Reading a nanobody interface with acylphosphatase, one variant at a time

The target is an acylphosphatase from Bacteroidota: MPVKSIFLVIAGRVQGVGYRYFAQHKAVELNLSGWVKNTPDGKVEIEATGEPENLNVFVGWMKIGPARAIIKTFAVSEITPTRTFTNFTIR

The starting binder is a 116-residue nanobody (VHH): QLQLVESGGGLVQAGGSLRLSCTASGSVPKMGWFRQGPGKEREFVAYIDWSDGSTYYADSVKGRFTISRDNAKNTLYLQMNSLKSEDTAVYYCAAQSGYNSLIYVWGKGTRVTVSS

In silico complex, binder last:
Amino acid sequence: MPVKSIFLVIAGRVQGVGYRYFAQHKAVELNLSGWVKNTPDGKVEIEATGEPENLNVFVGWMKIGPARAIIKTFAVSEITPTRTFTNFTIR
Amino acid sequence: QLQLVESGGGLVQAGGSLRLSCTASGSVPKMGWFRQGPGKEREFVAYIDWSDGSTYYADSVKGRFTISRDNAKNTLYLQMNSLKSEDTAVYYCAAQSGYNSLIYVWGKGTRVTVSS
Repeated sequence: MPVKSIFLVIAGRVQGVGYRYFAQHKAVELNLSGWVKNTPDGKVEIEATGEPENLNVFVGWMKIGPARAIIKTFAVSEITPTRTFTNFTIR
Repeated sequence: QLQLVESGGGLVQAGGSLRLSCTASGSVPKMGWFRQGPGKEREFVAYIDWSDGSTYYADSVKGRFTISRDNAKNTLYLQMNSLKSEDTAVYYCAAQSGYNSLIYVWGKGTRVTVSS
């Protein structure tokens, strides 16, 4: 099956709560590549690439988030990747 | 060690209703529901935020399923209405094992079969 790439923007109480660690951990478990970062306006952004079925599970976990996170908005879009990633990093 | 026990699965006719329960053996910060249909990958169904009661649903179940939690009983519920054949799956609850843990635990699952 061809891999798929997605971009996520998550807002709420999502910085300073372990969200990036949580995202990286789930991405590794699901064999996904890409990155996660905090934005200056208090959001979290994620680019993830992998098997579509694994991406679906990943998105589910990102909607749940770590224990102290509170998700207020959640946007996901399919993208054309601009480069190949070999791991999943915290930026 | 945290254990999750689902119950309430069964055979139901299309258009019918079913209520699933998941009881945790101890207090947990977050719980949600996933499902895995025949020949399909496990997918997210619904999640409730324990802190403010906000709910999140997969598009495929919005308007038909309602998630709720009884914090005193450590029990998560999923009320499933207007069931369709594509809702046939093993339903799993999942929970974070602790406030500072990255480890998540799955229940054994409860089977739901929706017949025409």

The site spans two helical stretches of the target, one bearing F22, H25 and K26 and the other V57, G60, W61, K63 and I64, and continues into the loop from G65 to A69. It offers both nonpolar side chains and backbone groups available for hydrogen bonding. Residues are numbered sequentially along each chain, not by an antibody scheme.

All structures here are computed, and each mutation's effect is inferred from the predicted interface rather than measured. Each variant is built on and compared with the working design, the best sequence up to that point.

The binder bearing Q96R is predicted to hold the target less well than the starting design. Binder Q96 rests against target A67 and hydrogen bonds to its backbone. Arginine is longer and positively charged, but the variant cannot be placed reliably on the target, so there are no new contacts to explain the decline. Q96 stays.

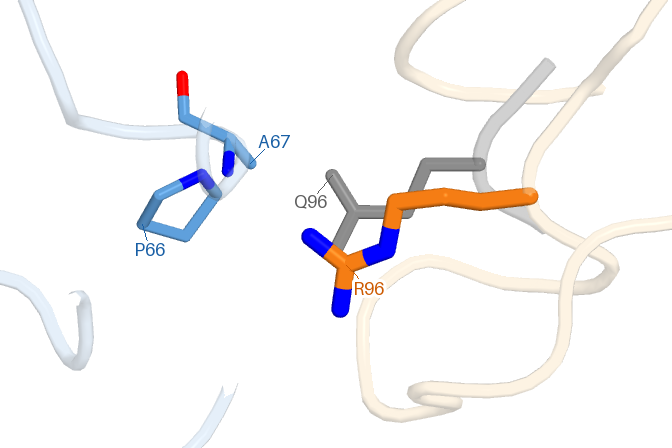
Q96R is shown beside target P66 and A67, with the old side chain in gray, the new one in orange and target residues in blue. In every panel, a dashed line is a polar contact in that particular model; the discussion ignores those that don't recur across predictions.

Applied to the starting binder, Y104S is predicted to be highly beneficial. The tyrosine lies against target F22, K26 and W61 and hydrogen bonds to the backbone of G65. Serine keeps the W61 contact and hydrogen bonds to target K26 and E29. Elsewhere, binder Q96 gains target F22, while binder Y56 no longer rests on target I71. A small polar residue may let this region settle more comfortably than a bulky ring does. This becomes the working design.

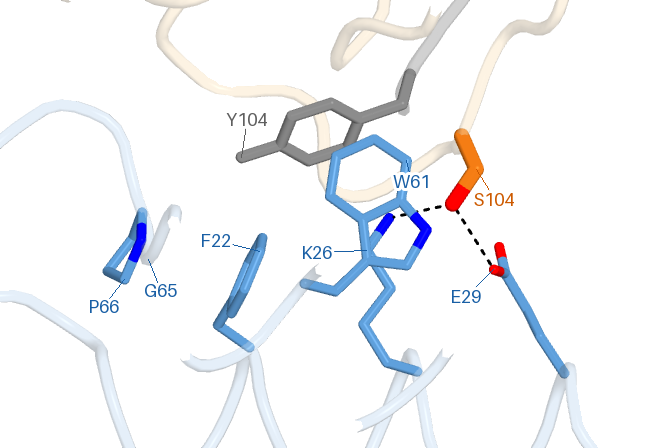
Y104S is shown with target F22, K26, E29, W61, G65 and P66.

Once P29M and Q96I are made, the binder is expected to grip the target more tightly. Methionine at 29 meets target A67, as proline did. Isoleucine at 96 keeps target F22 and adds W61, a plausible match of hydrocarbon to aromatic rings. Some contacts lapse, including the hydrogen bond from binder S104 to target E29. Neither mutation can be credited alone, and both are carried forward.

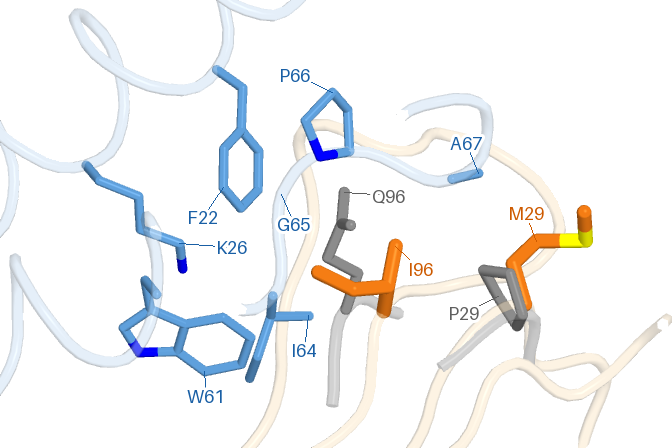
Q96I and P29M are shown with target residues including F22, W61 and A67.

Y47A reduces predicted binding relative to the working design. Binder Y47 spans target K63 and I64, whereas alanine reaches only I64, and binder Y56 loses its contact with K63 as well. The ring probably covers the nonpolar stem of that lysine in a way a methyl group cannot. Y47 is retained.

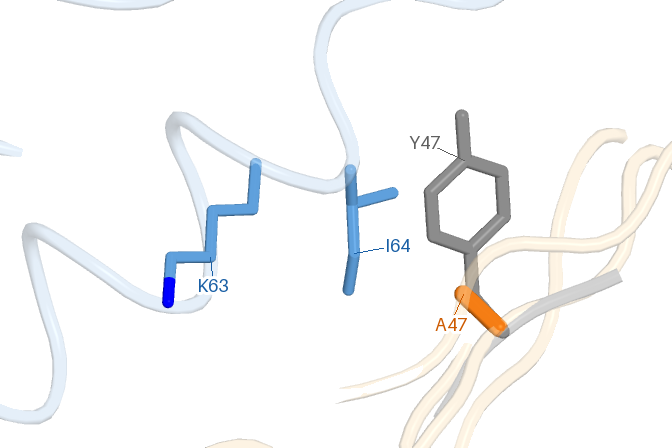
Y47A is shown with target K63 and I64.

After D49N and A94V, the modelled interface is much more stable. Binder position 49 is peripheral, grazing target A67 as aspartate and A69 as asparagine. Position 94 meets target W61 before and after, while binder F34 gains target V57 and binder E41 loses target N56. Valine may fill the space beside W61 better, and removing a negative charge at 49 may also help, but their shares cannot be separated. Both join the working design.

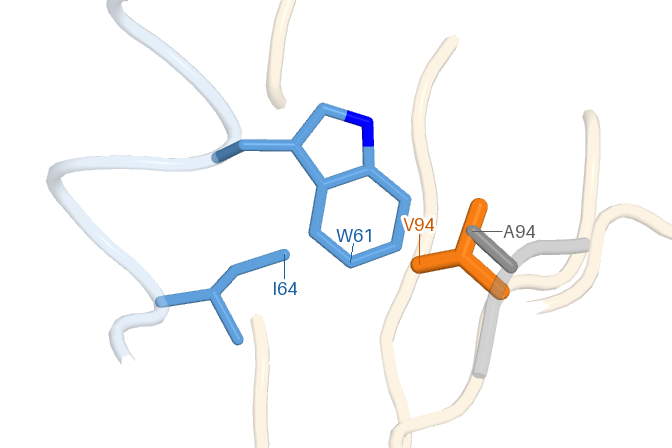
A94V is shown with target W61 and I64.

Introducing I96R greatly loosens the predicted grip. Isoleucine contacts target F22, W61 and A67, and arginine keeps only the aromatic partners. Binder S101 also loses target A67, although binder Y99 gains target R68. The likely cost is placing a charge in a nonpolar patch, which would also fit the earlier result for arginine here. I96 stays.

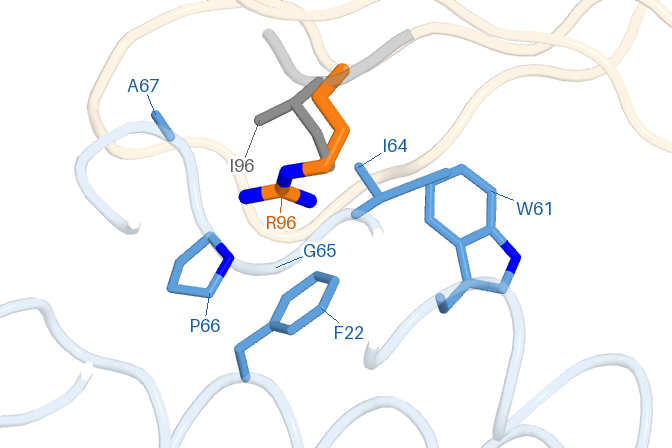
I96R is shown with target F22, W61 and I64 through A67.

The binder bearing V94L is predicted to stick far less well than the working design. Leucine keeps target W61 and reaches I64 too, but binder R42 and W106 both lose target V57. Its longer reach and different branching may push the neighboring surfaces out of register. An added contact at the mutated residue has to be weighed against what happens around it. V94 is kept.

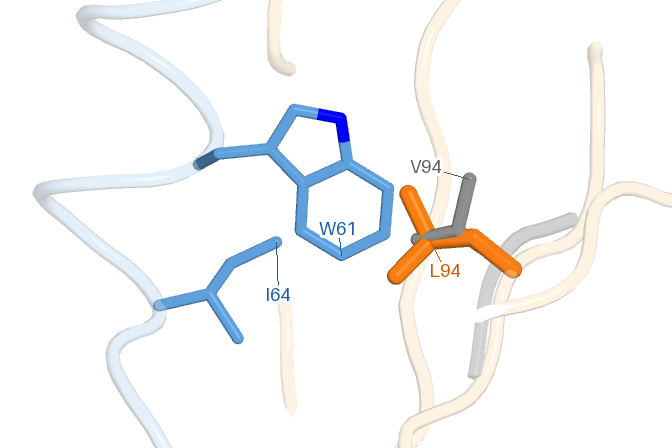
V94L is shown with target W61 and I64.

L102Q is predicted to be roughly neutral for binding. Both side chains lie against target Y21 and F22, and glutamine adds hydrogen bonds to the backbone of target G18 and F22. An amide must give up water to make such bonds, so the gain may only repay that cost. The working design keeps L102.

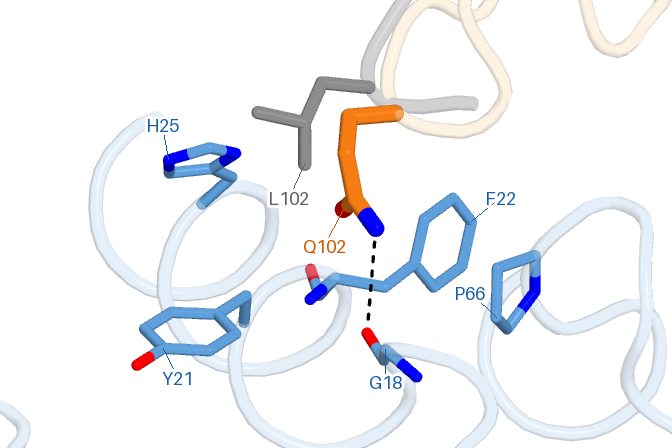
L102Q is shown with target G18, Y21, F22, H25 and P66.

With Y56K and V94I, the binder is expected to grip about as tightly as before. Lysine at 56 trades contact with target K63 for a hydrogen bond to the backbone of target I71, and binder Y47 also loses K63. Isoleucine at 94 touches target W61 and I64, just as leucine did, so those partners alone do not explain the different outcomes. Isoleucine branches next to the backbone like valine, which may suit this spot, though the two mutations could also offset each other. Neither is adopted.

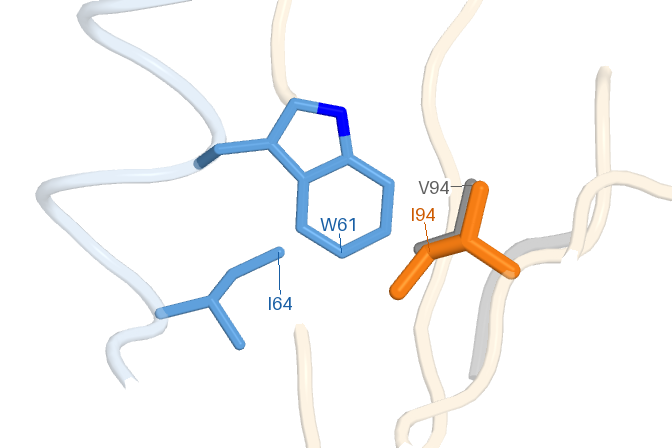
V94I is shown with target W61 and I64.

The combination of Y56D and V94L sharply reduces predicted binding. Aspartate at 56 gives up target K63 and finds no lasting partner, while leucine again adds target I64 to the W61 contact. V94L alone already causes a large decline and could account for this one, leaving the effect of Y56D unclear. Both are set aside.

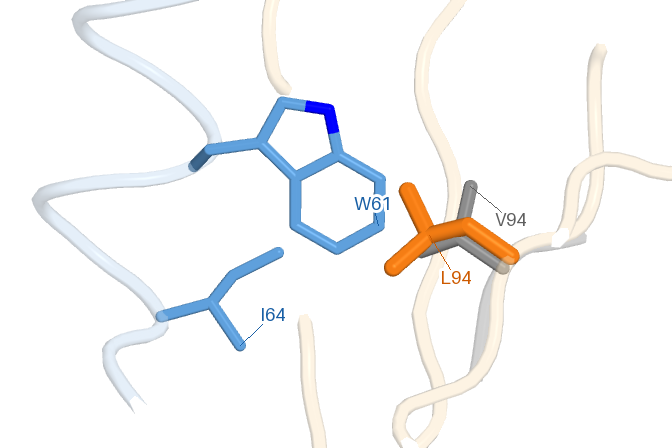
V94L is shown in this variant beside target W61 and I64.

After K30Y and Y47F, the computed interface is far less stable. Binder K30 hydrogen bonds to the backbone of target I64, P66 and A69, a natural role for a flexible side chain ending in an amine. Tyrosine bonds to P66 and A67 instead. Phenylalanine at 47 keeps target I64 but loses K63. Despite some gains elsewhere, binder F34 parts from target W61 and I64, and binder I96 from target A67. Disturbing the lysine's bonds is a plausible cause, but Y47F may contribute. Neither is kept.

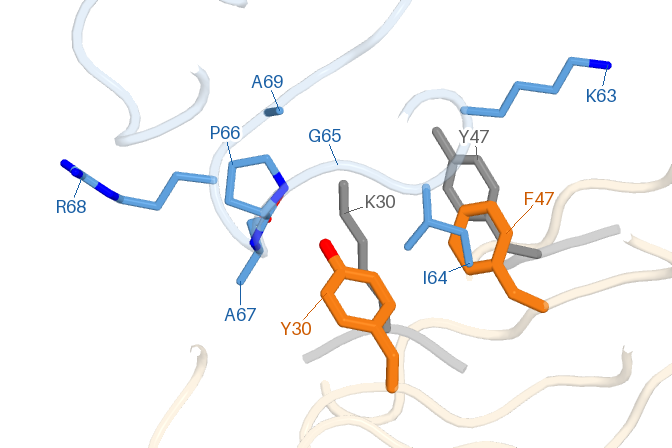
K30Y and Y47F are shown with the target segment from K63 to A69.

Adding M29A to the working design improves its predicted grip. Alanine touches target A67 just as methionine does. Nearby, binder S101 exchanges simple contact with A67 for a hydrogen bond to its backbone, and farther away binder E41 regains target N56. The shorter side chain may give the binder room to fit around the target loop. A29 is carried forward.

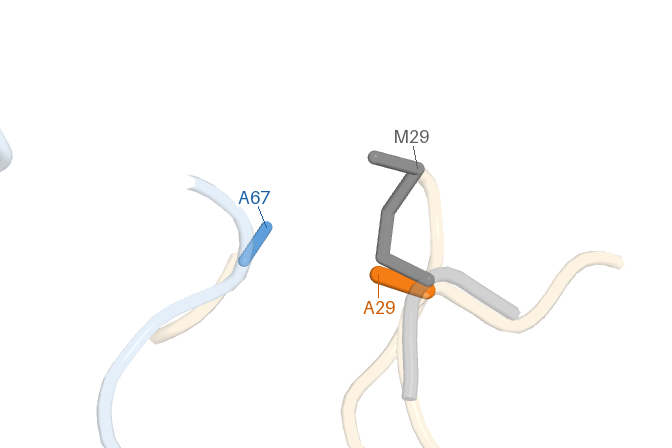
M29A is shown with target A67.

The binder bearing S101I is predicted to bind less well. Serine sits against target P66 and hydrogen bonds to the backbone of A67. Isoleucine has no hydroxyl and only brushes target V17, F22, P66 and A67, while binder L102 loses target F22. A well-placed polar bond seems more useful here than loose nonpolar contact. S101 stays.

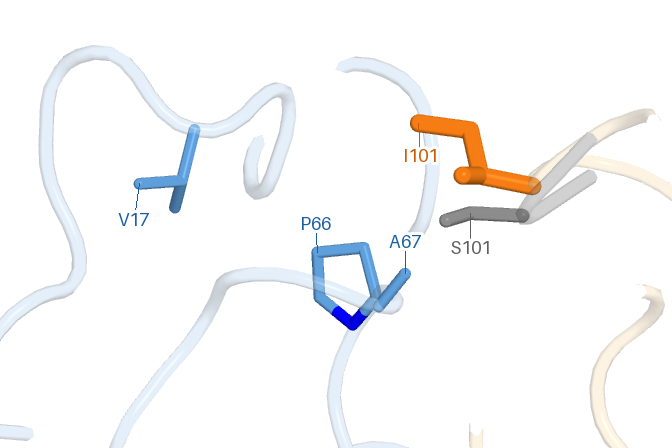
S101I is shown with target V17, P66 and A67.

Applied together, L102Q and S104I are predicted to be strongly detrimental. In the working design, L102 now lies against target F22 and H25 and bonds to H25 through its own backbone, whereas glutamine only skims H25. Isoleucine at 104 contacts target F22, K26 and W61 but forfeits serine's hydrogen bond to K26, and binder S101 loses its bond to target A67. Suspicion falls on S104I because L102Q alone was neutral, although that comparison preceded M29A. Both are dropped.

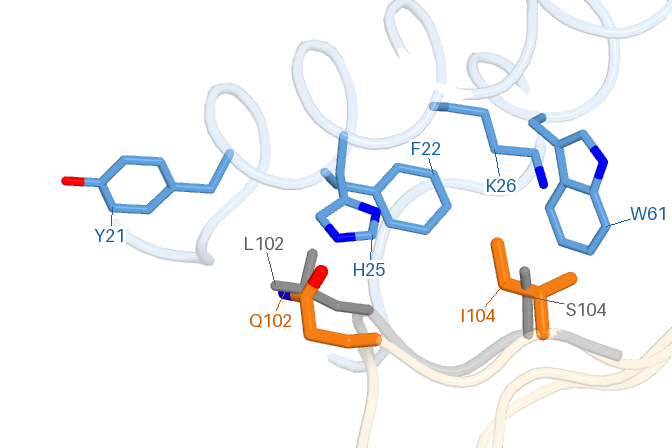
S104I and L102Q are shown with target Y21, F22, H25, K26 and W61.

Once A95K and S104W are made, the binder is expected to grip far more loosely. Binder position 95 has only glancing contact with target W61 either way. Tryptophan at 104 spreads over target H25, K26, E29 and W61 without the hydrogen bond to K26, while binder Y47 gains a bond to the backbone of target K63. The result fits a preference for a small polar residue at 104, but the new lysine could carry its own penalty. The working design is unchanged.

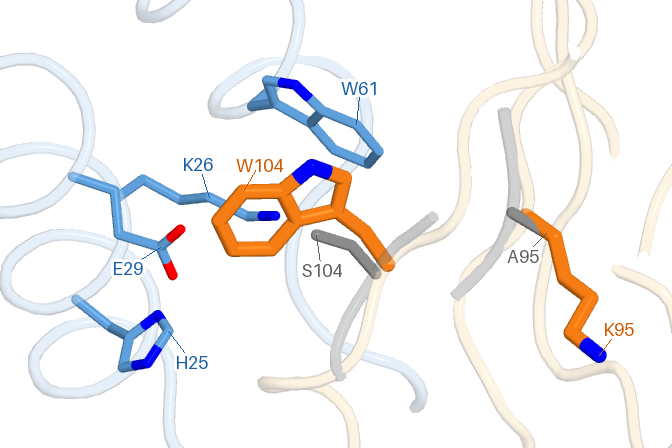
S104W and A95K are shown with target H25, K26, E29 and W61.

The pairing of K30H and L102F reduces predicted binding. Histidine at 30 hydrogen bonds to the backbone of target P66 and A67, losing lysine's bonds to I64 and A69, much as tyrosine did. Phenylalanine at 102 adds target Y21 to F22 and H25 but loses the backbone bond to H25, and binder E41 slips from target N56. A ring at 30 may be unable to mimic lysine's reach, though either mutation could be responsible. Neither is retained.

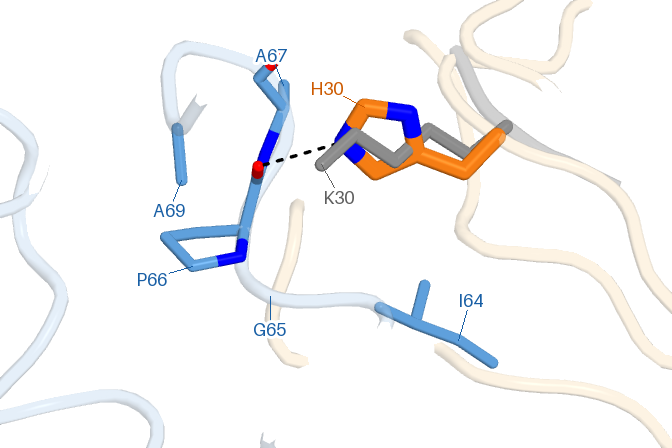
K30H is shown with target I64, G65, P66, A67 and A69.

After Y56T, the modelled interface is about as stable as before. Tyrosine leans on target K63, while threonine makes no consistent contact with the target. This suggests that the tyrosine's contact contributes little. The working design keeps Y56.

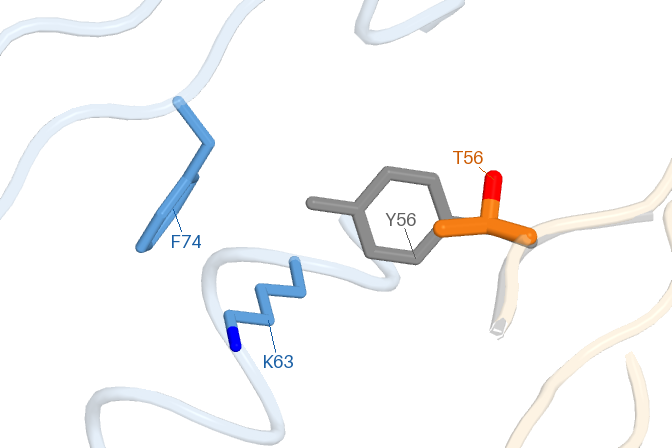
Y56T is shown with target K63 and F74.

The best design of the series carries P29A, D49N, A94V, Q96I and Y104S relative to the start. Its interface is modelled with confidence, and it is predicted to bind far better than the starting nanobody.

Its sequence is: QLQLVESGGGLVQAGGSLRLSCTASGSVAKMGWFRQGPGKEREFVAYINWSDGSTYYADSVKGRFTISRDNAKNTLYLQMNSLKSEDTAVYYCVAISGYNSLISVWGKGTRVTVSS

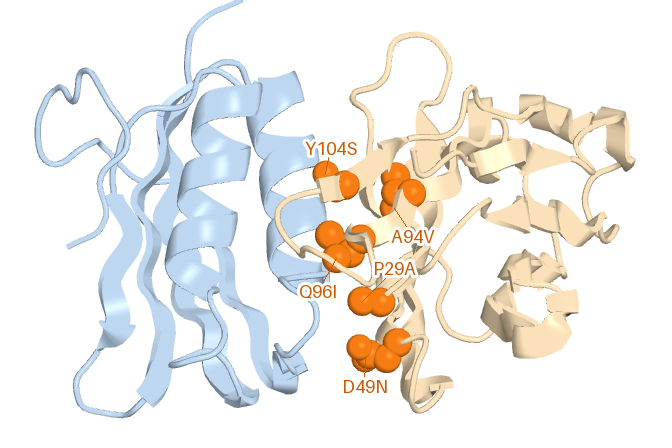
The whole final complex is shown with the target in pale blue, the binder in pale orange and the side chains that differ from the start as orange spheres.

Against this target, the predictions favor a closely fitted nonpolar surface over target W61, I64 and F22. Binder V94 and I96 supply it alongside F34, F44 and W106, which contact the site but were never varied, and Y47 extends it to target K63. Shape appears to matter at binder position 94, where valine is favored, isoleucine may be tolerated and leucine is best avoided. Arginine at 96 and alanine at 47 are also disfavored.

Around that center, the predictions favor well-placed polar groups: binder K30 reaching the backbone of target I64, P66 and A69, binder S101 bonding to the backbone of target A67, and binder S104 bonding to target K26. Designs with rings or bulky nonpolar residues at these positions all fare worse, although several carry a second mutation. Beside target A67, alanine suits binder position 29 better than methionine, while binder positions 56 and 102 allow some latitude. Overall, the predictions favor side chains just large enough to fill their space while leaving the surrounding hydrogen bonds intact.